Engineer: The target is a nucleotidyltransferase domain-containing protein from Micrococcaceae, possibly just one domain of it: MIQAAKGTDLFIEFLSQRIGLWPLSPLQVTLFGSAARGDMGNRSDIDLLFIIPDGASDDLYERIADLAVEAYGLTGNDVRPMTYEAAEVHVAPIFDSITSEGIHVYGDEGWLRRRLAGKTAA

The starting binder is a nanobody, numbered sequentially rather than by an antibody scheme: QVQLQESGGGLVQAGGSLRLSCAASGRTSIIYAMAWFRQTPGKEREFVAAIKIGTGTTLYADSVKGRLTISRGNAKNTVSLQMNVLKPDDTAVYYCAAELMKPNPGYDYWGQGTQVTVSS

This is the structural model for those sequences.
């Protein structure tokens, strides 16, 4: 239990440090799913939300893929990136779980909530 | 856009082997995984095997475990399906599919399919 919490903190720190070296920053990166809830099995995928600027180049997508490979080497678990360009973000059930259970990794922690709130107000 | 092209299908005797290949082209940087599905007339497409392009980790349908092997090919963004100990029930059109890192339901891109026929 204590070791699992330390492992998650170290993993988040690893992700944040690597993303911080990228020439172009994601707007928000959030760990979600079973890894965020603390109920991962040995073979569970790690779900990672990336919200990125519109019109992102292939380079940014390649860096996301490379990060997933590096994380697999560190943890033994595959990383599944769920990548949204900012304009693609709309109210959807997946974001309810992310905003309630997600663990912040990098960028603007409030970006998703503010975007979804703006989409629902007249 | 991503385009997928299958090759390697054909006629083979029961107990024989066949190797299918699929090459992805276009904006391949957004591909997370590639997979094989198969379909017989009058039935829905059936999942066969998948591979994550970055890590090489695989997933197989129970019906094909131990006989069919998916792997990354020598060329970038190419996957193969090695099919051994083939049975007449393996006769189908085999489709290559791609799953993206972008948020889309299921497999977003599909090839035209290649026919595999296993004679008894």
């Amino acid at each position: 239990m204590i070791q699992a919490a330390k492992g998650t903190d170290l993993f988040i720190e690893f992700l944040s440090q690597r993303i911080g070296l990228w020439p172009l920053s994601p707007l928000q990166v959030t760990l979600f799913g079973s890894a965020a809830r603390g109920d991962m099995g040995n073979r569970s995928d790690i779900d990672l939300l990336f919200i990125i600027p519109d019109g992102a180049s292939d380079d940014l997508y390649e860096r996301i893929a490379d990060l997933a490979v590096e994380a697999y080497g560190l943890t033994g678990n595959d990383v599944r990136p769920m990548t949204y360009e900012a304009a693609e973000v709309h109210v959807a059930p997946i974001f309810d779980s992310i905003t309630s259970e997600g663990i912040h990794v990098y960028g603007d922690e409030g970006w998703l909530r503010r975007r979804l709130a703006g989409k629902t107000a007249a | 856009q991503v385009q997928l092209q299958e090759s390697g299908g054909g006629l083979v005797q029961a107990g024989g082997s066949l190797r299918l290949s699929c090459a992805a082209s276009g904006r391949t940087s957004i591909i997370y995984a590639m997979a094989w599905f198969r379909q017989t007339p009058g039935k829905e497409r059936e999942f066969v095997a998948a591979i994550k392009i970055g890590t090489g980790t695989t997933l197989y349908a129970d019906s094909v475990k131990g006989r069919l092997t998916i792997s990354r090919g020598n060329a970038k963004n190419t996957v193969s399906l090695q099919m051994n100990v083939l049975k007449p029930d393996d006769t189908a059109v085999y489709y290559c599919a791609a799953e993206l890192m972008k948020p889309n339901p299921g497999y977003d891109y599909w090839g035209q399919g290649t026919q595999v026929t296993v004679s008894s």

Where do they meet?

Analyst: All structures and outcomes here are computed, not measured. In the binder's CDR1, R27 and S29 engage target D58, I30 touches target Y61, and Y32 rests against target R80 and P81. In CDR2, K52, T55 and T57 surround target D78. In CDR3, E99 pairs with target R80, M101 lies among target Y61, A65 and P81, and K102 pairs with target E88.

Engineer: Is the R27H, Y32E mutant an improvement on the start?

Analyst: No, it is predicted to be a large step backward. R27 forms a salt bridge with target D58, and Y32 hydrogen-bonds to the backbone of target V79. The mutant has no reliable pose, but mostly neutral histidine and ringless glutamate seem poor substitutes.

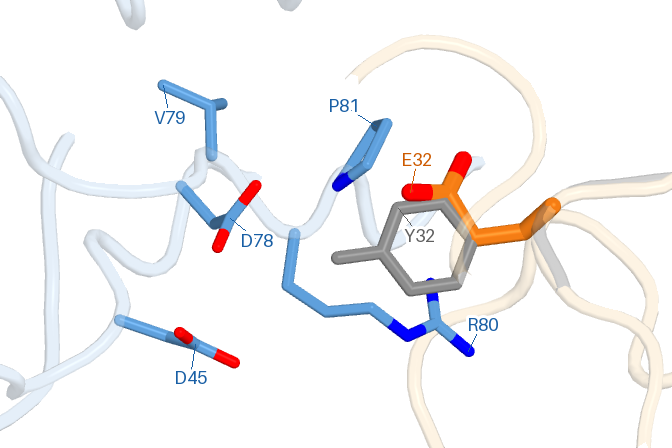
Y32E is overlaid on the earlier pose near target V79, R80 and P81, with the old side chain gray, the new orange and the target blue. Dashes in these pictures mark polar contacts in a single prediction; only those that persist from model to model count as bonds in the text.

Engineer: What do Y32W and M101Q do to complex formation?

Analyst: It is predicted to be strongly disfavoured, and the new contacts are uncertain. Tryptophan may be too bulky beside target R80 and P81, while glutamine brings a polar amide into M101's largely nonpolar surroundings.

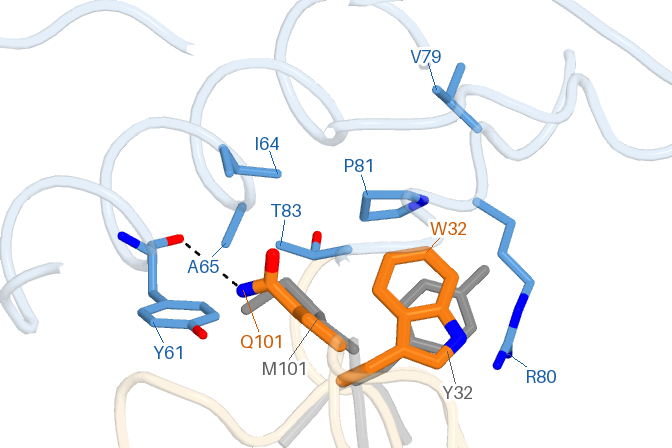
Y32W and M101Q are shown with target Y61, A65, R80 and P81.

Engineer: Do Y32R and E99N improve affinity?

Analyst: No, predicted affinity drops sharply. The binder cannot be placed with confidence. Plausibly, removing E99's charge and turning Y32 positive leaves target R80 facing repulsion instead of a salt bridge.

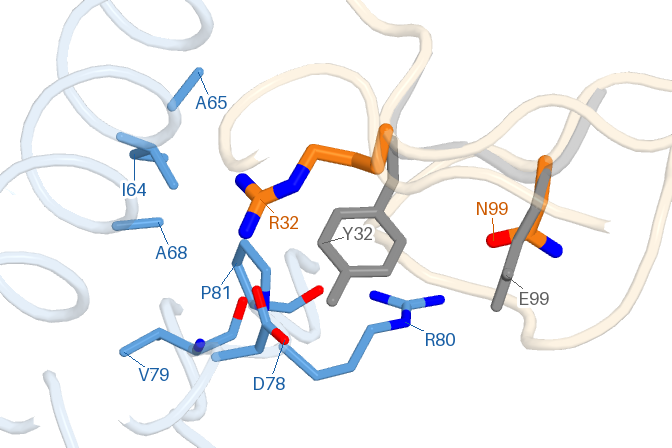
Y32R and E99N are overlaid on the earlier pose near target D78, R80 and P81.

Engineer: Is Y32R favourable alongside P103I?

Analyst: No, it is modelled as very unfavourable, with no dependable pose. E99 stays this time, but the binder gives up both Y32's ring and the proline against target T83 and Y84, which may help shape CDR3.

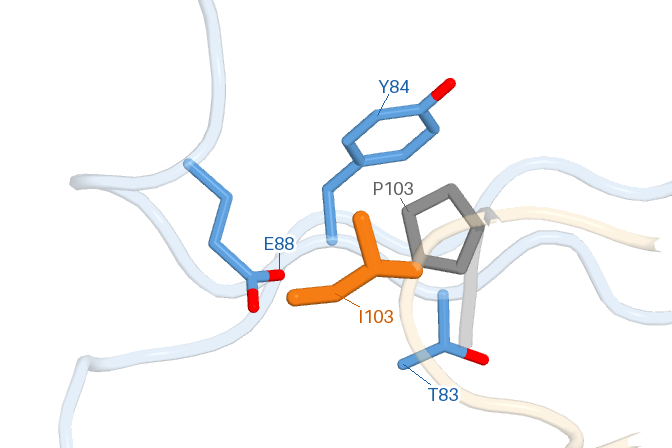
P103I is overlaid on the earlier pose near target T83, Y84 and E88.

Engineer: Is M101I with P103L an improvement?

Analyst: No, it is a large predicted setback, and the placement is unresolved. M101 makes a backbone-to-backbone hydrogen bond with target T83. Isoleucine branches near the backbone and may not fit as flexible methionine does, though losing P103 could also matter.

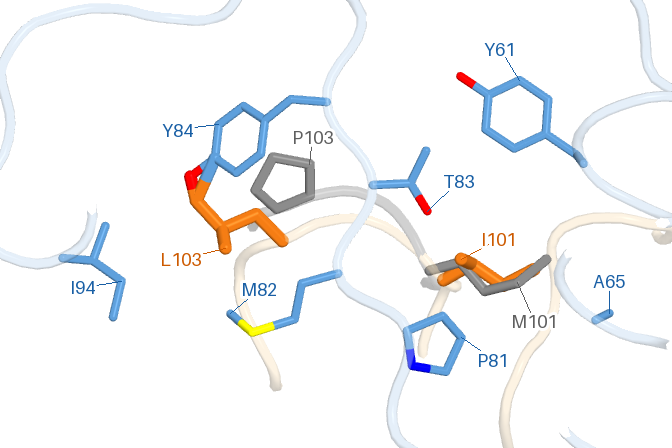
M101I and P103L are shown with target Y61, P81, T83 and Y84.

Engineer: How do L100K and M101I affect complex formation?

Analyst: It is predicted to be heavily disfavoured, again without a trustworthy pose. L100 has no steady target contact, so suspicion falls on M101's packing, but lysine could disturb the loop itself.

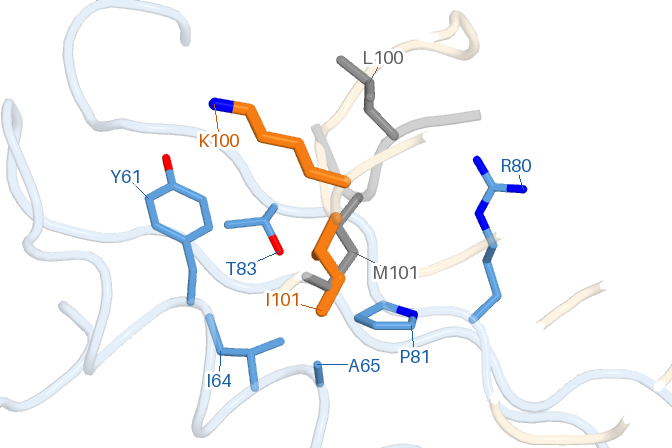
L100K and M101I are shown with target Y61, R80 and P81.

Engineer: Do P103E and P105G improve affinity?

Analyst: Yes, predicted affinity improves, and both edits carry forward. E103 keeps proline's contact with target Y84 and makes a backbone-to-backbone hydrogen bond with target T83, plausibly helped by the amide hydrogen that proline lacks. G105 grazes target R80, where P105 has no steady contact, and binder Y32 gains packing against target V79. Neither edit can take sole credit.

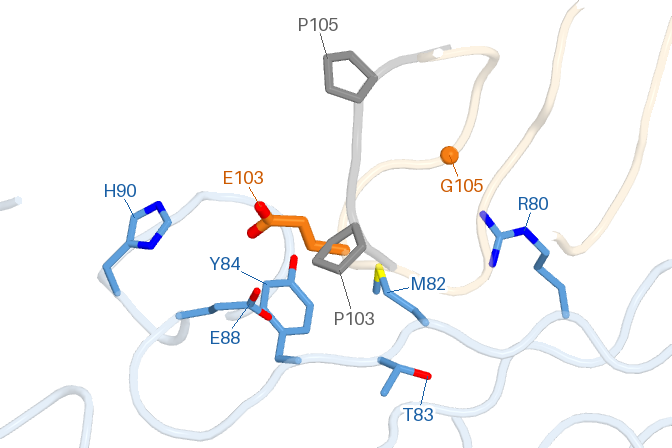
P103E and P105G are shown with target R80, T83 and Y84.

Engineer: Are G54A and L59T, in CDR2, favourable?

Analyst: Yes, they are predicted to be favourable, and both join the best design so far. G54 only brushes target V69, whereas alanine's methyl rests on target A65. That small nonpolar contact may explain the gain, since neither L59 nor T59 steadily touches the target. Meanwhile, binder Y32 loses its contacts with target V79.

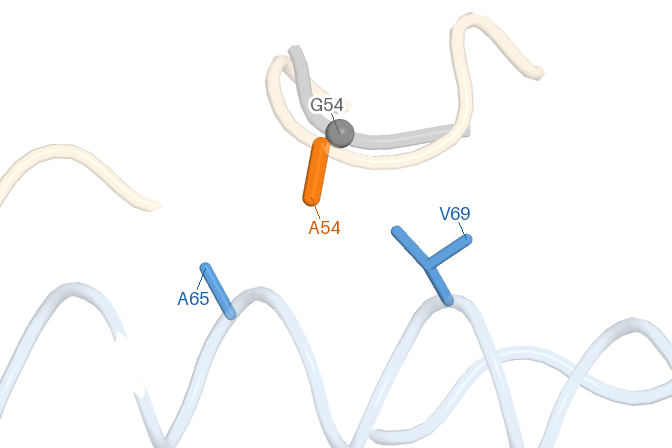
G54A is shown with target A65 and V69.

Engineer: Does E99V with K102R beat the best design so far?

Analyst: No, it is predicted to fall far behind, with no settled pose. In the current design, E99 only skims target R80, and K102 pairs with target E88. Arginine keeps that positive charge, so the contacts don't readily explain so large a loss.

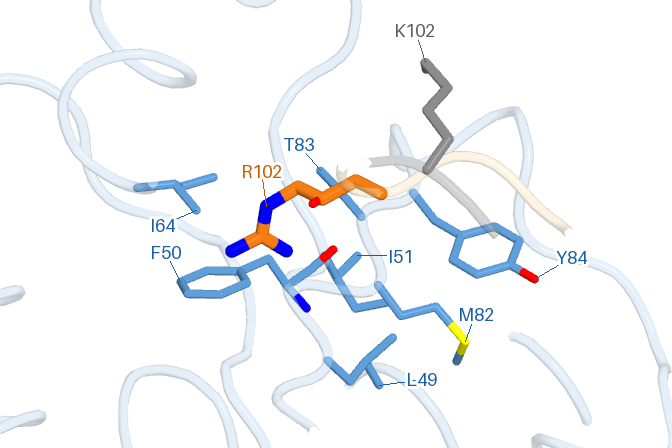
K102R is overlaid on the earlier pose near target M82, T83 and Y84.

Engineer: What happens to complex formation with S29M and K102H?

Analyst: It is predicted to be strongly disfavoured. The new geometry is uncertain, but methionine lacks the hydroxyl that S29 offers target D58, and histidine is unlikely to keep K102's salt bridge to target E88.

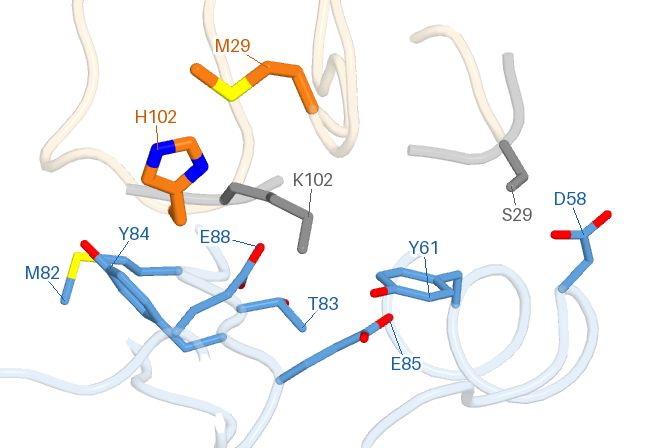
S29M and K102H are shown with target D58, Y84 and E88.

Engineer: Do Y32K and T55A raise affinity?

Analyst: No, computed affinity falls steeply, and no reliable pose emerges. Lysine would put a positive charge where Y32 meets target R80. Alanine cannot make T55's hydrogen bond to target D78 and offers less surface to target V69 and Y72.

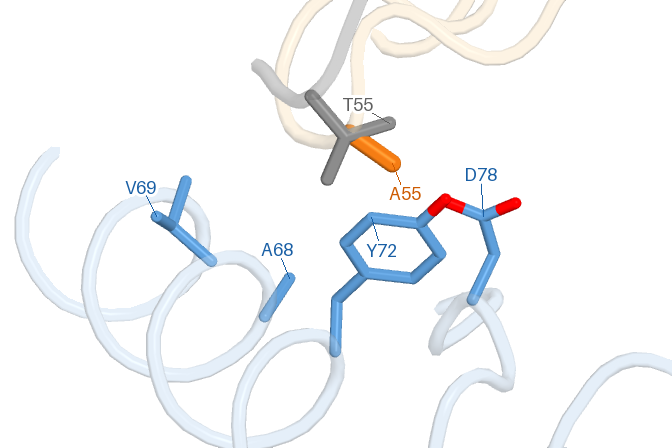
T55A is overlaid on the earlier pose near target V69, Y72 and D78.

Engineer: Is I30R with E103P a favourable change?

Analyst: Yes, it is predicted to be highly favourable, and both edits are kept. R30 preserves I30's packing against target Y61 and adds salt bridges to target D58 and E85. Arginine's long stem and charged tip seem suited to this aromatic and acidic patch. The restored P103 sits against target M82 and Y84, which E103 by now only grazes. Binder M101 trades one backbone hydrogen bond to target T83 for one to target R80, while binder R27 loses its bond to target A56. The two edits' shares cannot be separated.

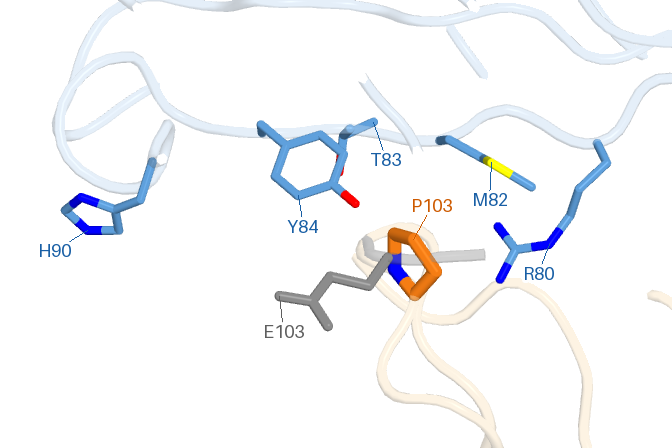
E103P is shown with target M82, T83 and Y84.

Engineer: Is the K52F, M101F mutant an improvement?

Analyst: No, it is a large predicted step backward, with no credible placement. Phenylalanine cannot replace K52's salt bridges to target D45 and D78, and a rigid ring may not fit M101's space among target I64, A65, P81 and T83.

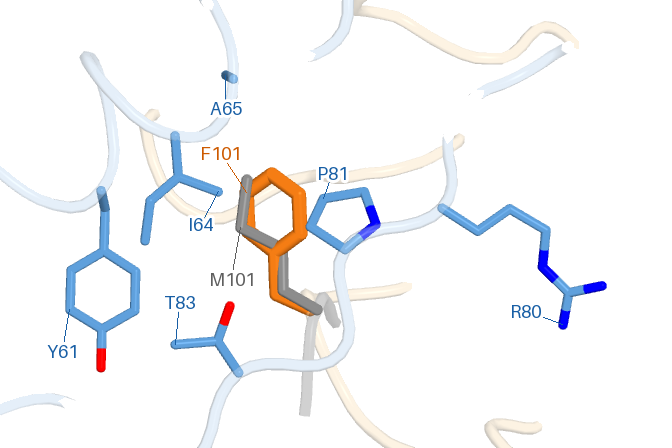
M101F is shown with target I64, A65, P81 and T83.

Engineer: How does complex formation respond to Y32M and T57I?

Analyst: It is predicted to be much less favoured. M32 keeps Y32's contact with target R80 but loses target P81. I57 still touches target Y72 and D78, but lacks threonine's hydrogen bond to the latter. Binder T55 also loses its bond to that aspartate, and K52 its bridge to target D45. New bonds from R30 to target T83 apparently don't compensate.

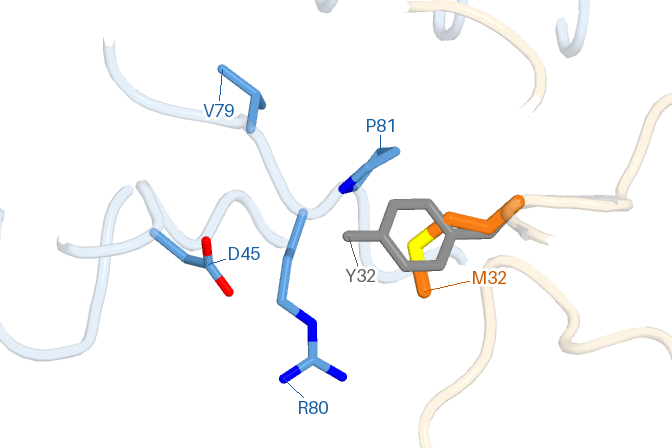
Y32M is shown with target R80 and P81.

Engineer: Do S29R and A54K improve affinity?

Analyst: No, expected affinity drops greatly. K54 keeps alanine's contact with target A65, adds target V69 and forms a salt bridge with target D66. But R29 gives up serine's hydrogen bond to target D58 and merely brushes target E62. Extra positive charge seems insufficient, even near acidic residues.

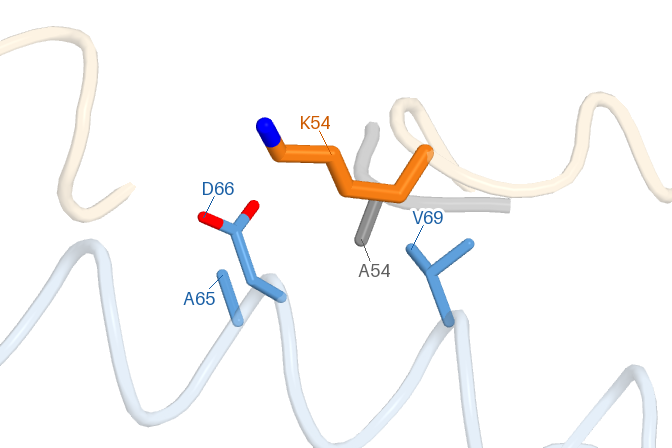
A54K is shown with target A65, D66 and V69.

Engineer: Are T57E and L100Q favourable?

Analyst: No, they are computed to be very unfavourable. E57 replaces a hydrogen bond to target D78 with a nearby negative charge, probably repelling it, and binder T55 loses its bond there too. Q100 loses the backbone hydrogen bond that L100 now makes to target R80, as does neighbouring M101.

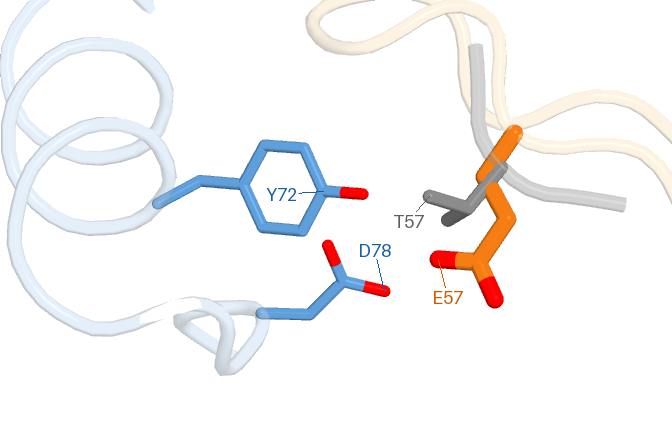
T57E is shown with target Y72 and D78.

Engineer: Does E99S with P103M improve on the best design so far?

Analyst: No, it is predicted to be far worse, and its pose is uncertain. Serine cannot form E99's salt bridge with target R80, and methionine may loosen the loop where P103 meets target M82 and Y84.

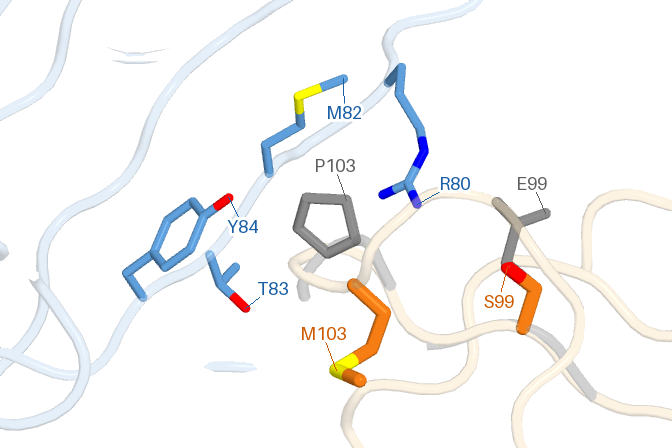
E99S and P103M are overlaid on the earlier pose near target R80, M82 and Y84.

Engineer: What do K52I and T59L do to complex formation?

Analyst: It is predicted to be strongly disfavoured. I52 still touches target D78, but lysine's salt bridges to target D45 and D78 disappear, as do the backbone bonds from binder L100 and M101 to target R80. Position 59 has no steady contact either way, making the lost charge the likelier cause.

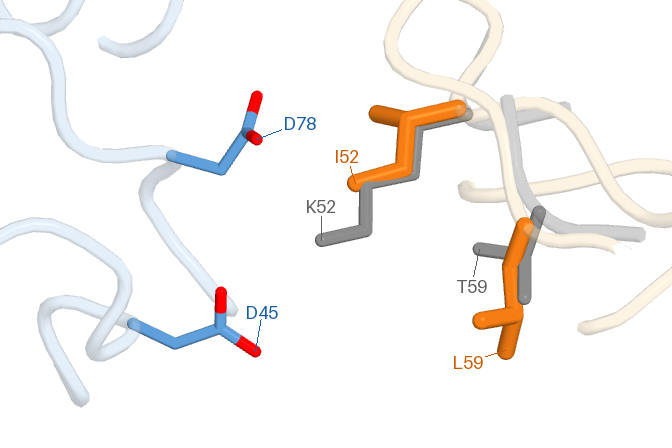
K52I and T59L are shown with target D45 and D78.

Engineer: Which design is best overall?

Analyst: The one carrying I30R, G54A, L59T and P105G, with proline back at 103. Its interface is confidently modelled, and it is predicted to bind far better than the start: QVQLQESGGGLVQAGGSLRLSCAASGRTSRIYAMAWFRQTPGKEREFVAAIKIATGTTTYADSVKGRLTISRGNAKNTVSLQMNVLKPDDTAVYYCAAELMKPNGGYDYWGQGTQVTVSS

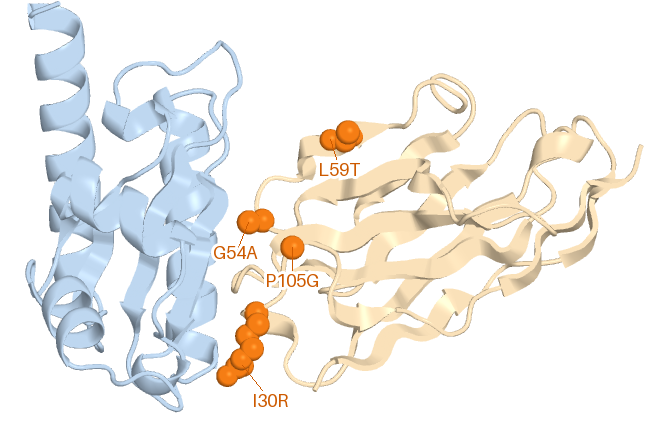
The final complex shows the target in pale blue and the binder in pale orange, with side chains that differ from the start as orange spheres.

Engineer: What does this target want from a binder?

Analyst: The predictions favour precisely placed positive charges: binder R27 and R30 at target D58, with R30 also reaching target E85, K52 at target D45 and D78, K102 at target E88, and framework K76 at target E62. They also favour short hydroxyl side chains, with S29 at target D58 and T55 and T57 at target D78, and an acidic E99 opposite target R80.

For packing, they favour the binder's aromatic Y32, small A54, flexible M101 and compact P103, with the CDR3 backbone bonding to target R80 and T83. They argue against an acid beside target D78, a nonpolar residue at binder position 52, long side chains at 29, and the replacements tried for Y32 and M101. Because the edits come in pairs, each single-position preference remains an inference.